Engineer: The target is a bacterial thioesterase: MQKIFFDLEIYSYQIDFIGHVNNAVYINWMEIGRTKLLEAVGMPTHEIFKQGFAPVLIQTSITYKSPLYLGERVQVESWLSELRNASATLQFRFYNPKKALAAEGVQKGLFVDTQTMRPKRLTPEERALFNSYLDQSV

The starting nanobody, numbered sequentially along its chain, is: QVQLVESGGGLVQAEGSLRLSCLVSGDVSSIYAMGWYRQAPGKQREFVARIFSSGRIYYADSVRGRFTISKDNSKKTLYLQMGSLQPEDTAVYYCRLVSKLSYWGQGTQVTVSS

Computed backbone of the complex, before any changes:
Amino acid sequence: MQKIFFDLEIYSYQIDFIGHVNNAVYINWMEIGRTKLLEAVGMPTHEIFKQGFAPVLIQTSITYKSPLYLGERVQVESWLSELRNASATLQFRFYNPKKALAAEGVQKGLFVDTQTMRPKRLTPEERALFNSYLDQSV
Amino acid sequence: QVQLVESGGGLVQAEGSLRLSCLVSGDVSSIYAMGWYRQAPGKQREFVARIFSSGRIYYADSVRGRFTISKDNSKKTLYLQMGSLQPEDTAVYYCRLVSKLSYWGQGTQVTVSS
């Protein structure tokens, strides 16, 4: 199983007044991860939107374990824990420079037909595009 | 062991044409899709074209009408016919095969001069 890995820099505008990365910044970081996953599988959002379907989020869960600070780099890993006919569950882990788990996130997404806004079922062939990033140990 | 080897890249003038080939070697069962991706220097790898085992074909908007994907199952070869090439098509082009795993070629350079 492959994972998406990327590094993030922390900028001053992301810091709250007590010196920690603001809790909402992690949502933006998860969007970066989703974008990278979709590009890696050949389903970039701007292309699939023109084909008449789009990913939408239906749930986000974040657990904050330790703060992140200005001047640190964040290491992110992401993968799929579940893939269904129209939906997927993404996992995110955020590591500080000492490789300690600073936060973890879970997002559930759904593909929708952009004209009807109803769920768009992926074909078996379309689902196979994600196979390398799917944790099949469950 | 599955290997993908791209060929057919090179230097071409704008409005020119090239045909890329991707030879599949090794034993591969249950192929779901094959496709082409490209990566320009300093850019992320982007989708170009895909052909599913069902025969359905998809193109990125930037290449639709100019590029044609095809395959020859008897020769185990995927093709990309590239026409009306422009400088923005300059990139390393990668072949992808999707089965239970994804396999990638090492890429072939395409350079379009103005």

Analyst: Every structure here, and every gain or loss in binding, is computed rather than measured.

Engineer: In the binder, CDR2's R56 forms a salt bridge with target E126, and CDR3's R96 hydrogen-bonds to the backbone of target L129. With R56P+R96K, is binding tightened or loosened?

Analyst: Tightened, by the look of the prediction, so this becomes the current lead. P56 has no stable contact, and K96 only grazes target A40, V41 and L129. Hydrogen bonds appear elsewhere, from binder Y37, S53 and S102 to target G42, E125 and S132 respectively. The binder may settle better without the arginines, though neither mutation can be credited alone.

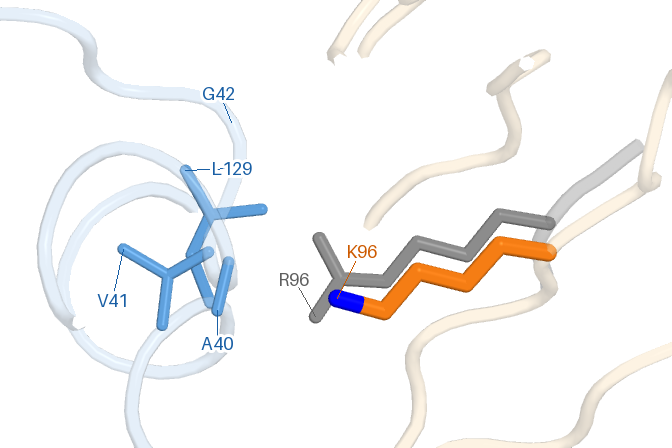
R96K near target A40, V41, G42 and L129, with the old side chain gray, the new one orange and target residues blue. Dashes in these pictures mark polar contacts in a single prediction; the text goes by what most predictions agree on, which may be fewer bonds.

Engineer: R50, in CDR2, hydrogen-bonds to the target's G42 backbone and rests against L129. How would you characterise R50N?

Analyst: Very favourable: predicted binding improves greatly, and N50 is kept. It only brushes G42 and L129, but binder Y32 now meets target P124, Y37 meets A40, and Q44 bonds to the F5 backbone. Backbone bonds from binder S53 and D61 go, as does D61's like-charge approach to target E47. A shorter side chain probably lets the surrounding surfaces fit better.

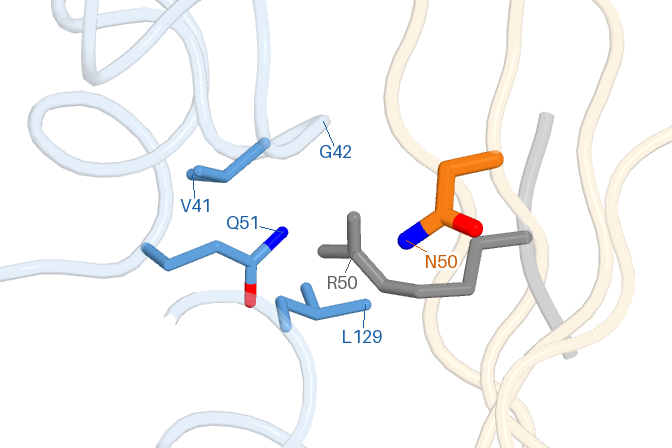
R50N with target V41, G42, Q51 and L129.

Engineer: CDR3's L101 has no steady target contact. Is binding preserved, improved or reduced following L101R?

Analyst: Sharply reduced, in the prediction. R101 makes no lasting contact either, yet binder Y32 loses target P124, and Y37 loses A40 and its bond to G42. Any effect seems indirect.

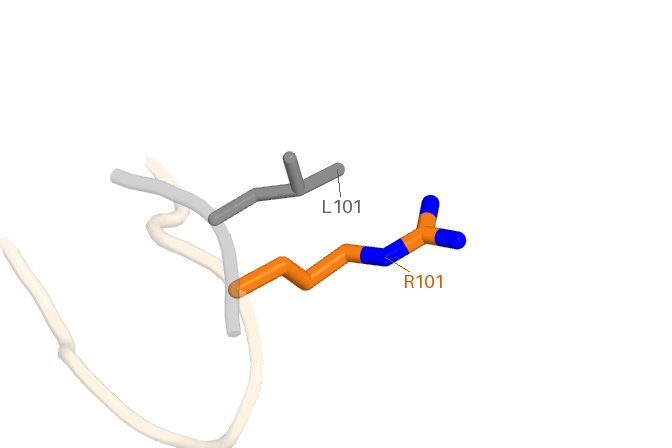
L101R, with no target residue close enough to draw.

Engineer: In CDR2, F52 lies against the target helix bearing E125, E126 and L129, while Y58 covers target M43, P44, E47, I48 and Q51. Does F52S+Y58I bind better or worse than the current lead?

Analyst: Much worse, as modelled, and no reliable pose emerges. Removing both rings plausibly strips away too much packing, but their shares can't be separated.

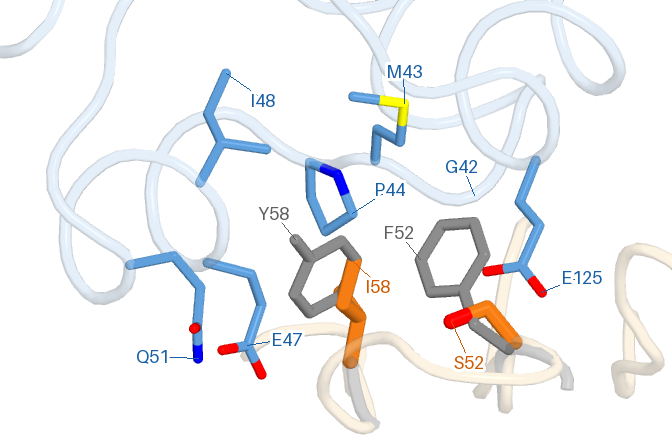
F52S+Y58I overlaid on the lead's pose, with target G42, M43, P44, E47, I48, Q51 and E125.

Engineer: S53, also in CDR2, just brushes target E125. Does S53G do anything to binding?

Analyst: Yes, it is predicted to weaken it greatly. G53 has no stable contact, binder F52 slips off E125, Y32 leaves target P124, and Y37 loses its G42 bond. Glycine may make the loop too flexible to position its neighbours.

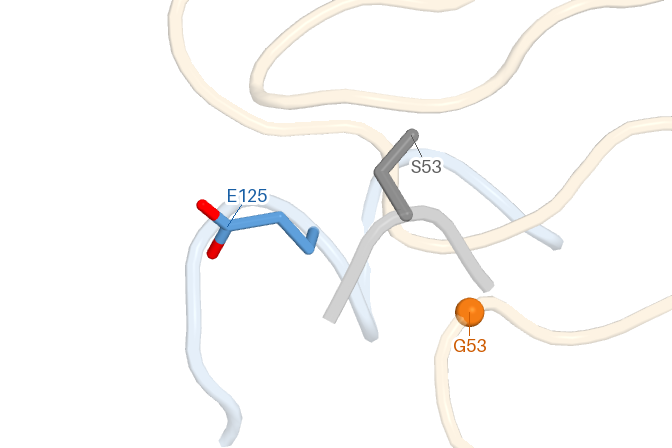
S53G beside target E125.

Engineer: Back to Y58, spread over the target's M43–P44 loop and the following helix. Does Y58K alone tighten or loosen binding?

Analyst: It loosens it greatly, going by the model, which cannot place the binder with confidence. Lysine might seem suited to target E47, but a thin, charged chain probably can't replace a broad ring over methionine, proline and isoleucine.

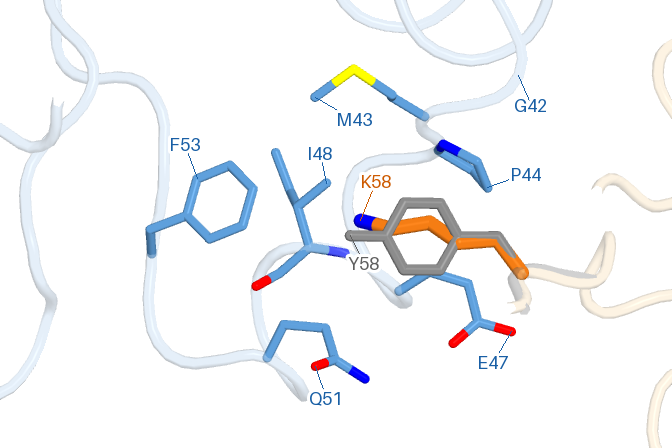
Y58K overlaid on the lead's pose, with target G42, M43, P44, E47, I48, Q51 and F53.

Engineer: What is the effect of F52Y, adding a hydroxyl to the ring that meets target E125, E126 and L129?

Analyst: Strongly unfavourable in the prediction, with no dependable pose. The site may lack room for the hydroxyl, or a partner to offset burying it.

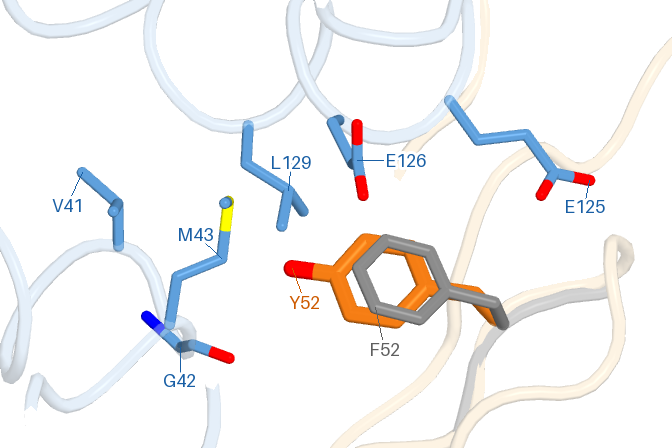
F52Y overlaid on the lead's pose, with target V41, G42, M43, E125, E126 and L129.

Engineer: F52A+S99Y changes that same ring and a CDR3 serine that grazes target A128. Is binding preserved, improved or reduced?

Analyst: Heavily reduced, by the computation, and the pose is again uncertain. Alanine could leave a gap, or tyrosine could crowd the helix; this design can't tell them apart.

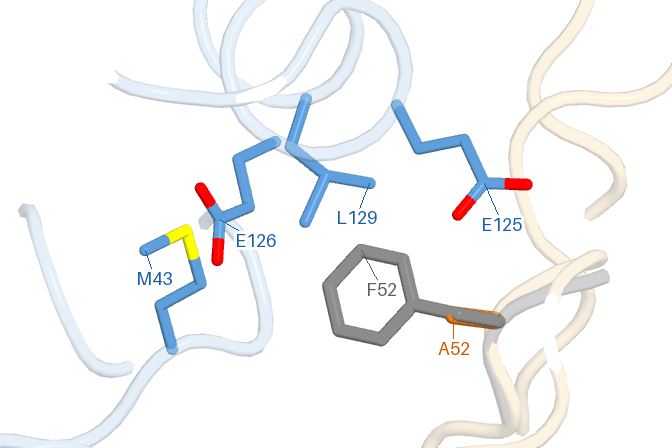
F52A overlaid on the lead's pose, with target M43, E125, E126 and L129.

Engineer: F52M+S102K pairs another change against that helix with one in CDR3, where S102 lightly touches target S132. Better or worse than the current lead?

Analyst: Worse, as predicted. M52 keeps the ring's partners, and K102 leans on S132 and hydrogen-bonds to it and to target Q2. However, binder Y32 loses target P124 and Y37 its G42 bond, so local gains may come at the expense of the overall fit.

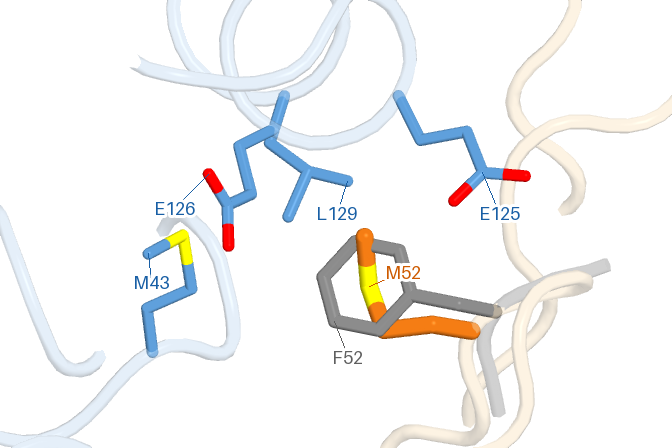
F52M with target M43, E125, E126 and L129.

Engineer: CDR2's S54 hydrogen-bonds to target E125 through both backbone and side chain. Does S54R change anything?

Analyst: Yes, expected binding falls steeply. Despite its opposite charge, R54 hardly reaches E125. Binder D61 gains a bond to target H46, but Y59 loses its backbone bonds to H46 and E47, and Y32 loses P124. Arginine is probably too long for so close an approach.

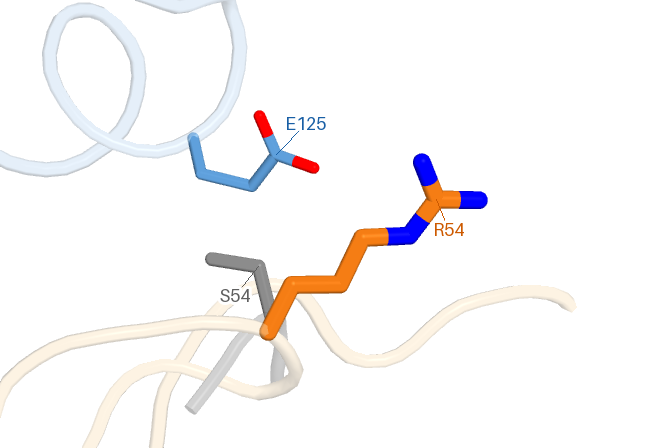
S54R beside target E125.

Engineer: S54I+Y59K alters that serine at E125 and CDR2's Y59, whose backbone bonds to target H46 and E47. Tightened or loosened?

Analyst: Much loosened, the model suggests, with no trustworthy pose. Isoleucine may crowd E125, or lysine may unsettle the backbone at 59.

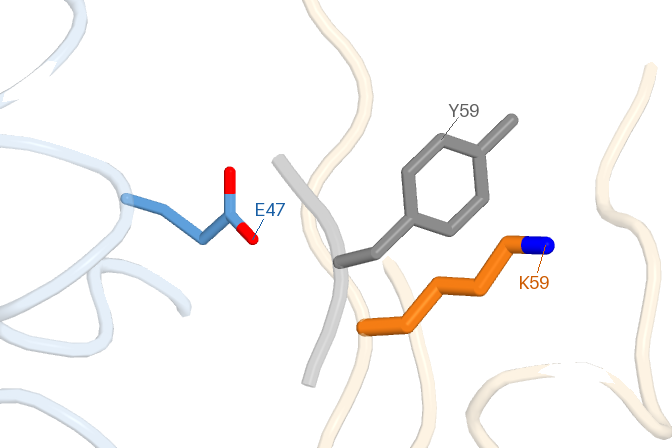
Y59K near target E47.

Engineer: Neither S30, in CDR1, nor L101 has a steady hold on the target. How would you characterise S30K+L101R?

Analyst: Favourable: predicted binding improves, and both mutations enter the current lead. Neither new residue makes a stable contact, so contacts don't explain it. L101R alone fared badly on the same background, which points to S30K or the combination.

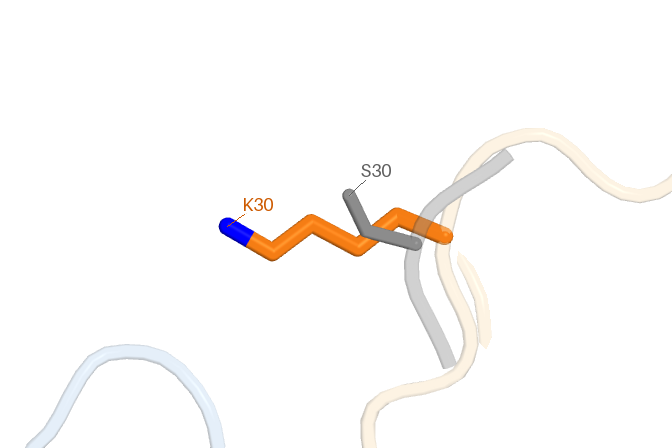
S30K, with no target residue close enough to draw.

Engineer: F52 still sits against target E125, E126 and L129. Is binding preserved, improved or reduced with F52L?

Analyst: Improved, in the prediction, and L52 is carried forward. It packs against E125 only. Binder N50 gains a hydrogen bond to the target's G42 backbone, while S54 trades its E125 bonds for packing. Leucine may stay hydrophobic enough while letting CDR2 settle closer.

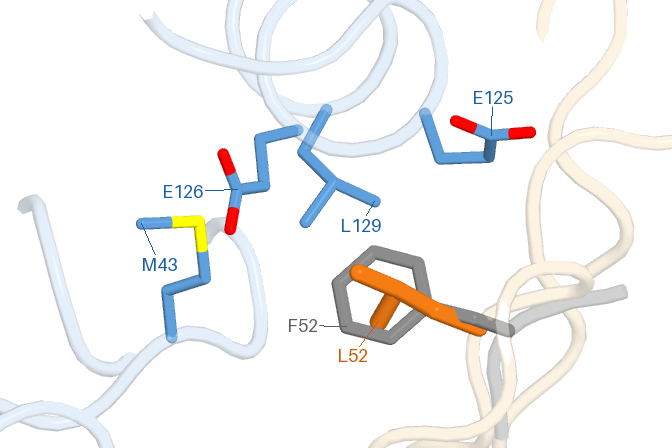
F52L with target M43, E125, E126 and L129.

Engineer: N50 now touches and bonds to target G42, and S54 rests on E125. Does N50S+S54A bind better or worse than the current lead?

Analyst: Far worse, as computed. S50 keeps the hydrogen bond but loses the packing, and A54 scarcely meets E125. Either or both may be too small to fill the space.

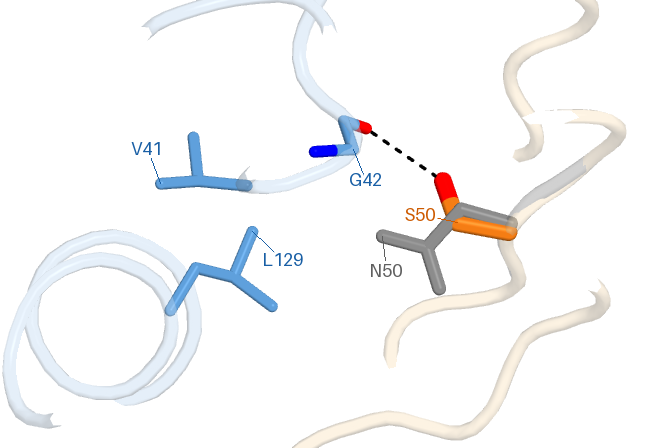
N50S with target V41, G42 and L129.

Engineer: Does N50R, putting arginine back in place of that asparagine at G42, do anything to binding?

Analyst: Yes, it weakens predicted binding greatly. R50 bonds to the target's V41 backbone and lies against G42 and L129, and binder S99 and K100 gain backbone bonds to target N131. But Y58 loses target E47 and I48, S54 loses E125, and D61 again nears the like-charged E47. Arginine's bulk seems to push CDR2 out of place.

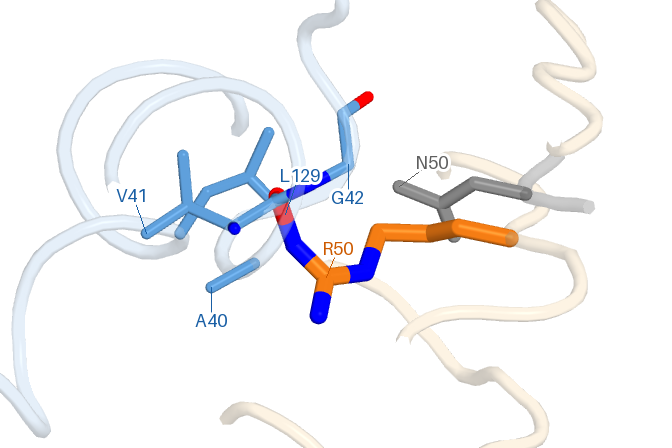
N50R with target A40, V41, G42 and L129.

Engineer: Which design is best overall?

Analyst: The one carrying S30K+R50N+F52L+R56P+R96K+L101R, predicted to bind far better than the start, with a confidently modelled interface: QVQLVESGGGLVQAEGSLRLSCLVSGDVSKIYAMGWYRQAPGKQREFVANILSSGPIYYADSVRGRFTISKDNSKKTLYLQMGSLQPEDTAVYYCKLVSKRSYWGQGTQVTVSS

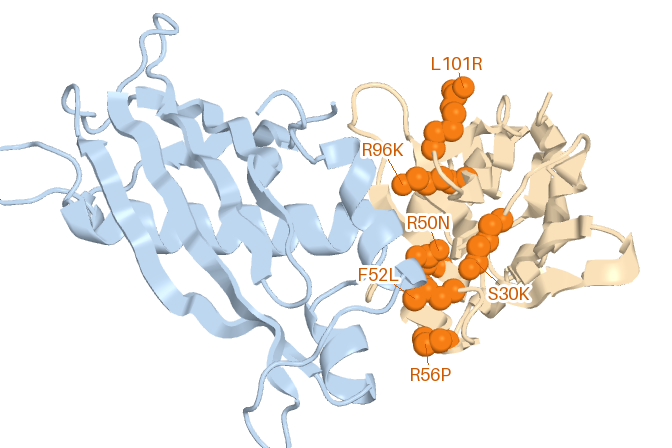
The final complex, target pale blue and binder pale orange, with side chains that differ from the start as orange spheres.

Engineer: What does this target want from a binder?

Analyst: The predictions favour a close fit on two patches. Along target E39 to Q51, they favour aromatic packing from binder Y37, F47 and especially Y58, with a compact, polar N50 at the G42 backbone. Binder Y59's backbone and R64 bond to target H46 and E47, and Q44 reaches the nearby F5 backbone.

On the target's P124 to S132 helix, binder Y32 and V98 supply packing and S102 a hydrogen bond. Position 52 does best with a medium hydrophobic leucine, and 53 and 54 with serine.

The predictions disfavour arginine at 50 or 54, tyrosine at 52, glycine at 53 and lysine at 58. A new charge or hydrogen bond seems a poor trade when it disturbs the packing around it.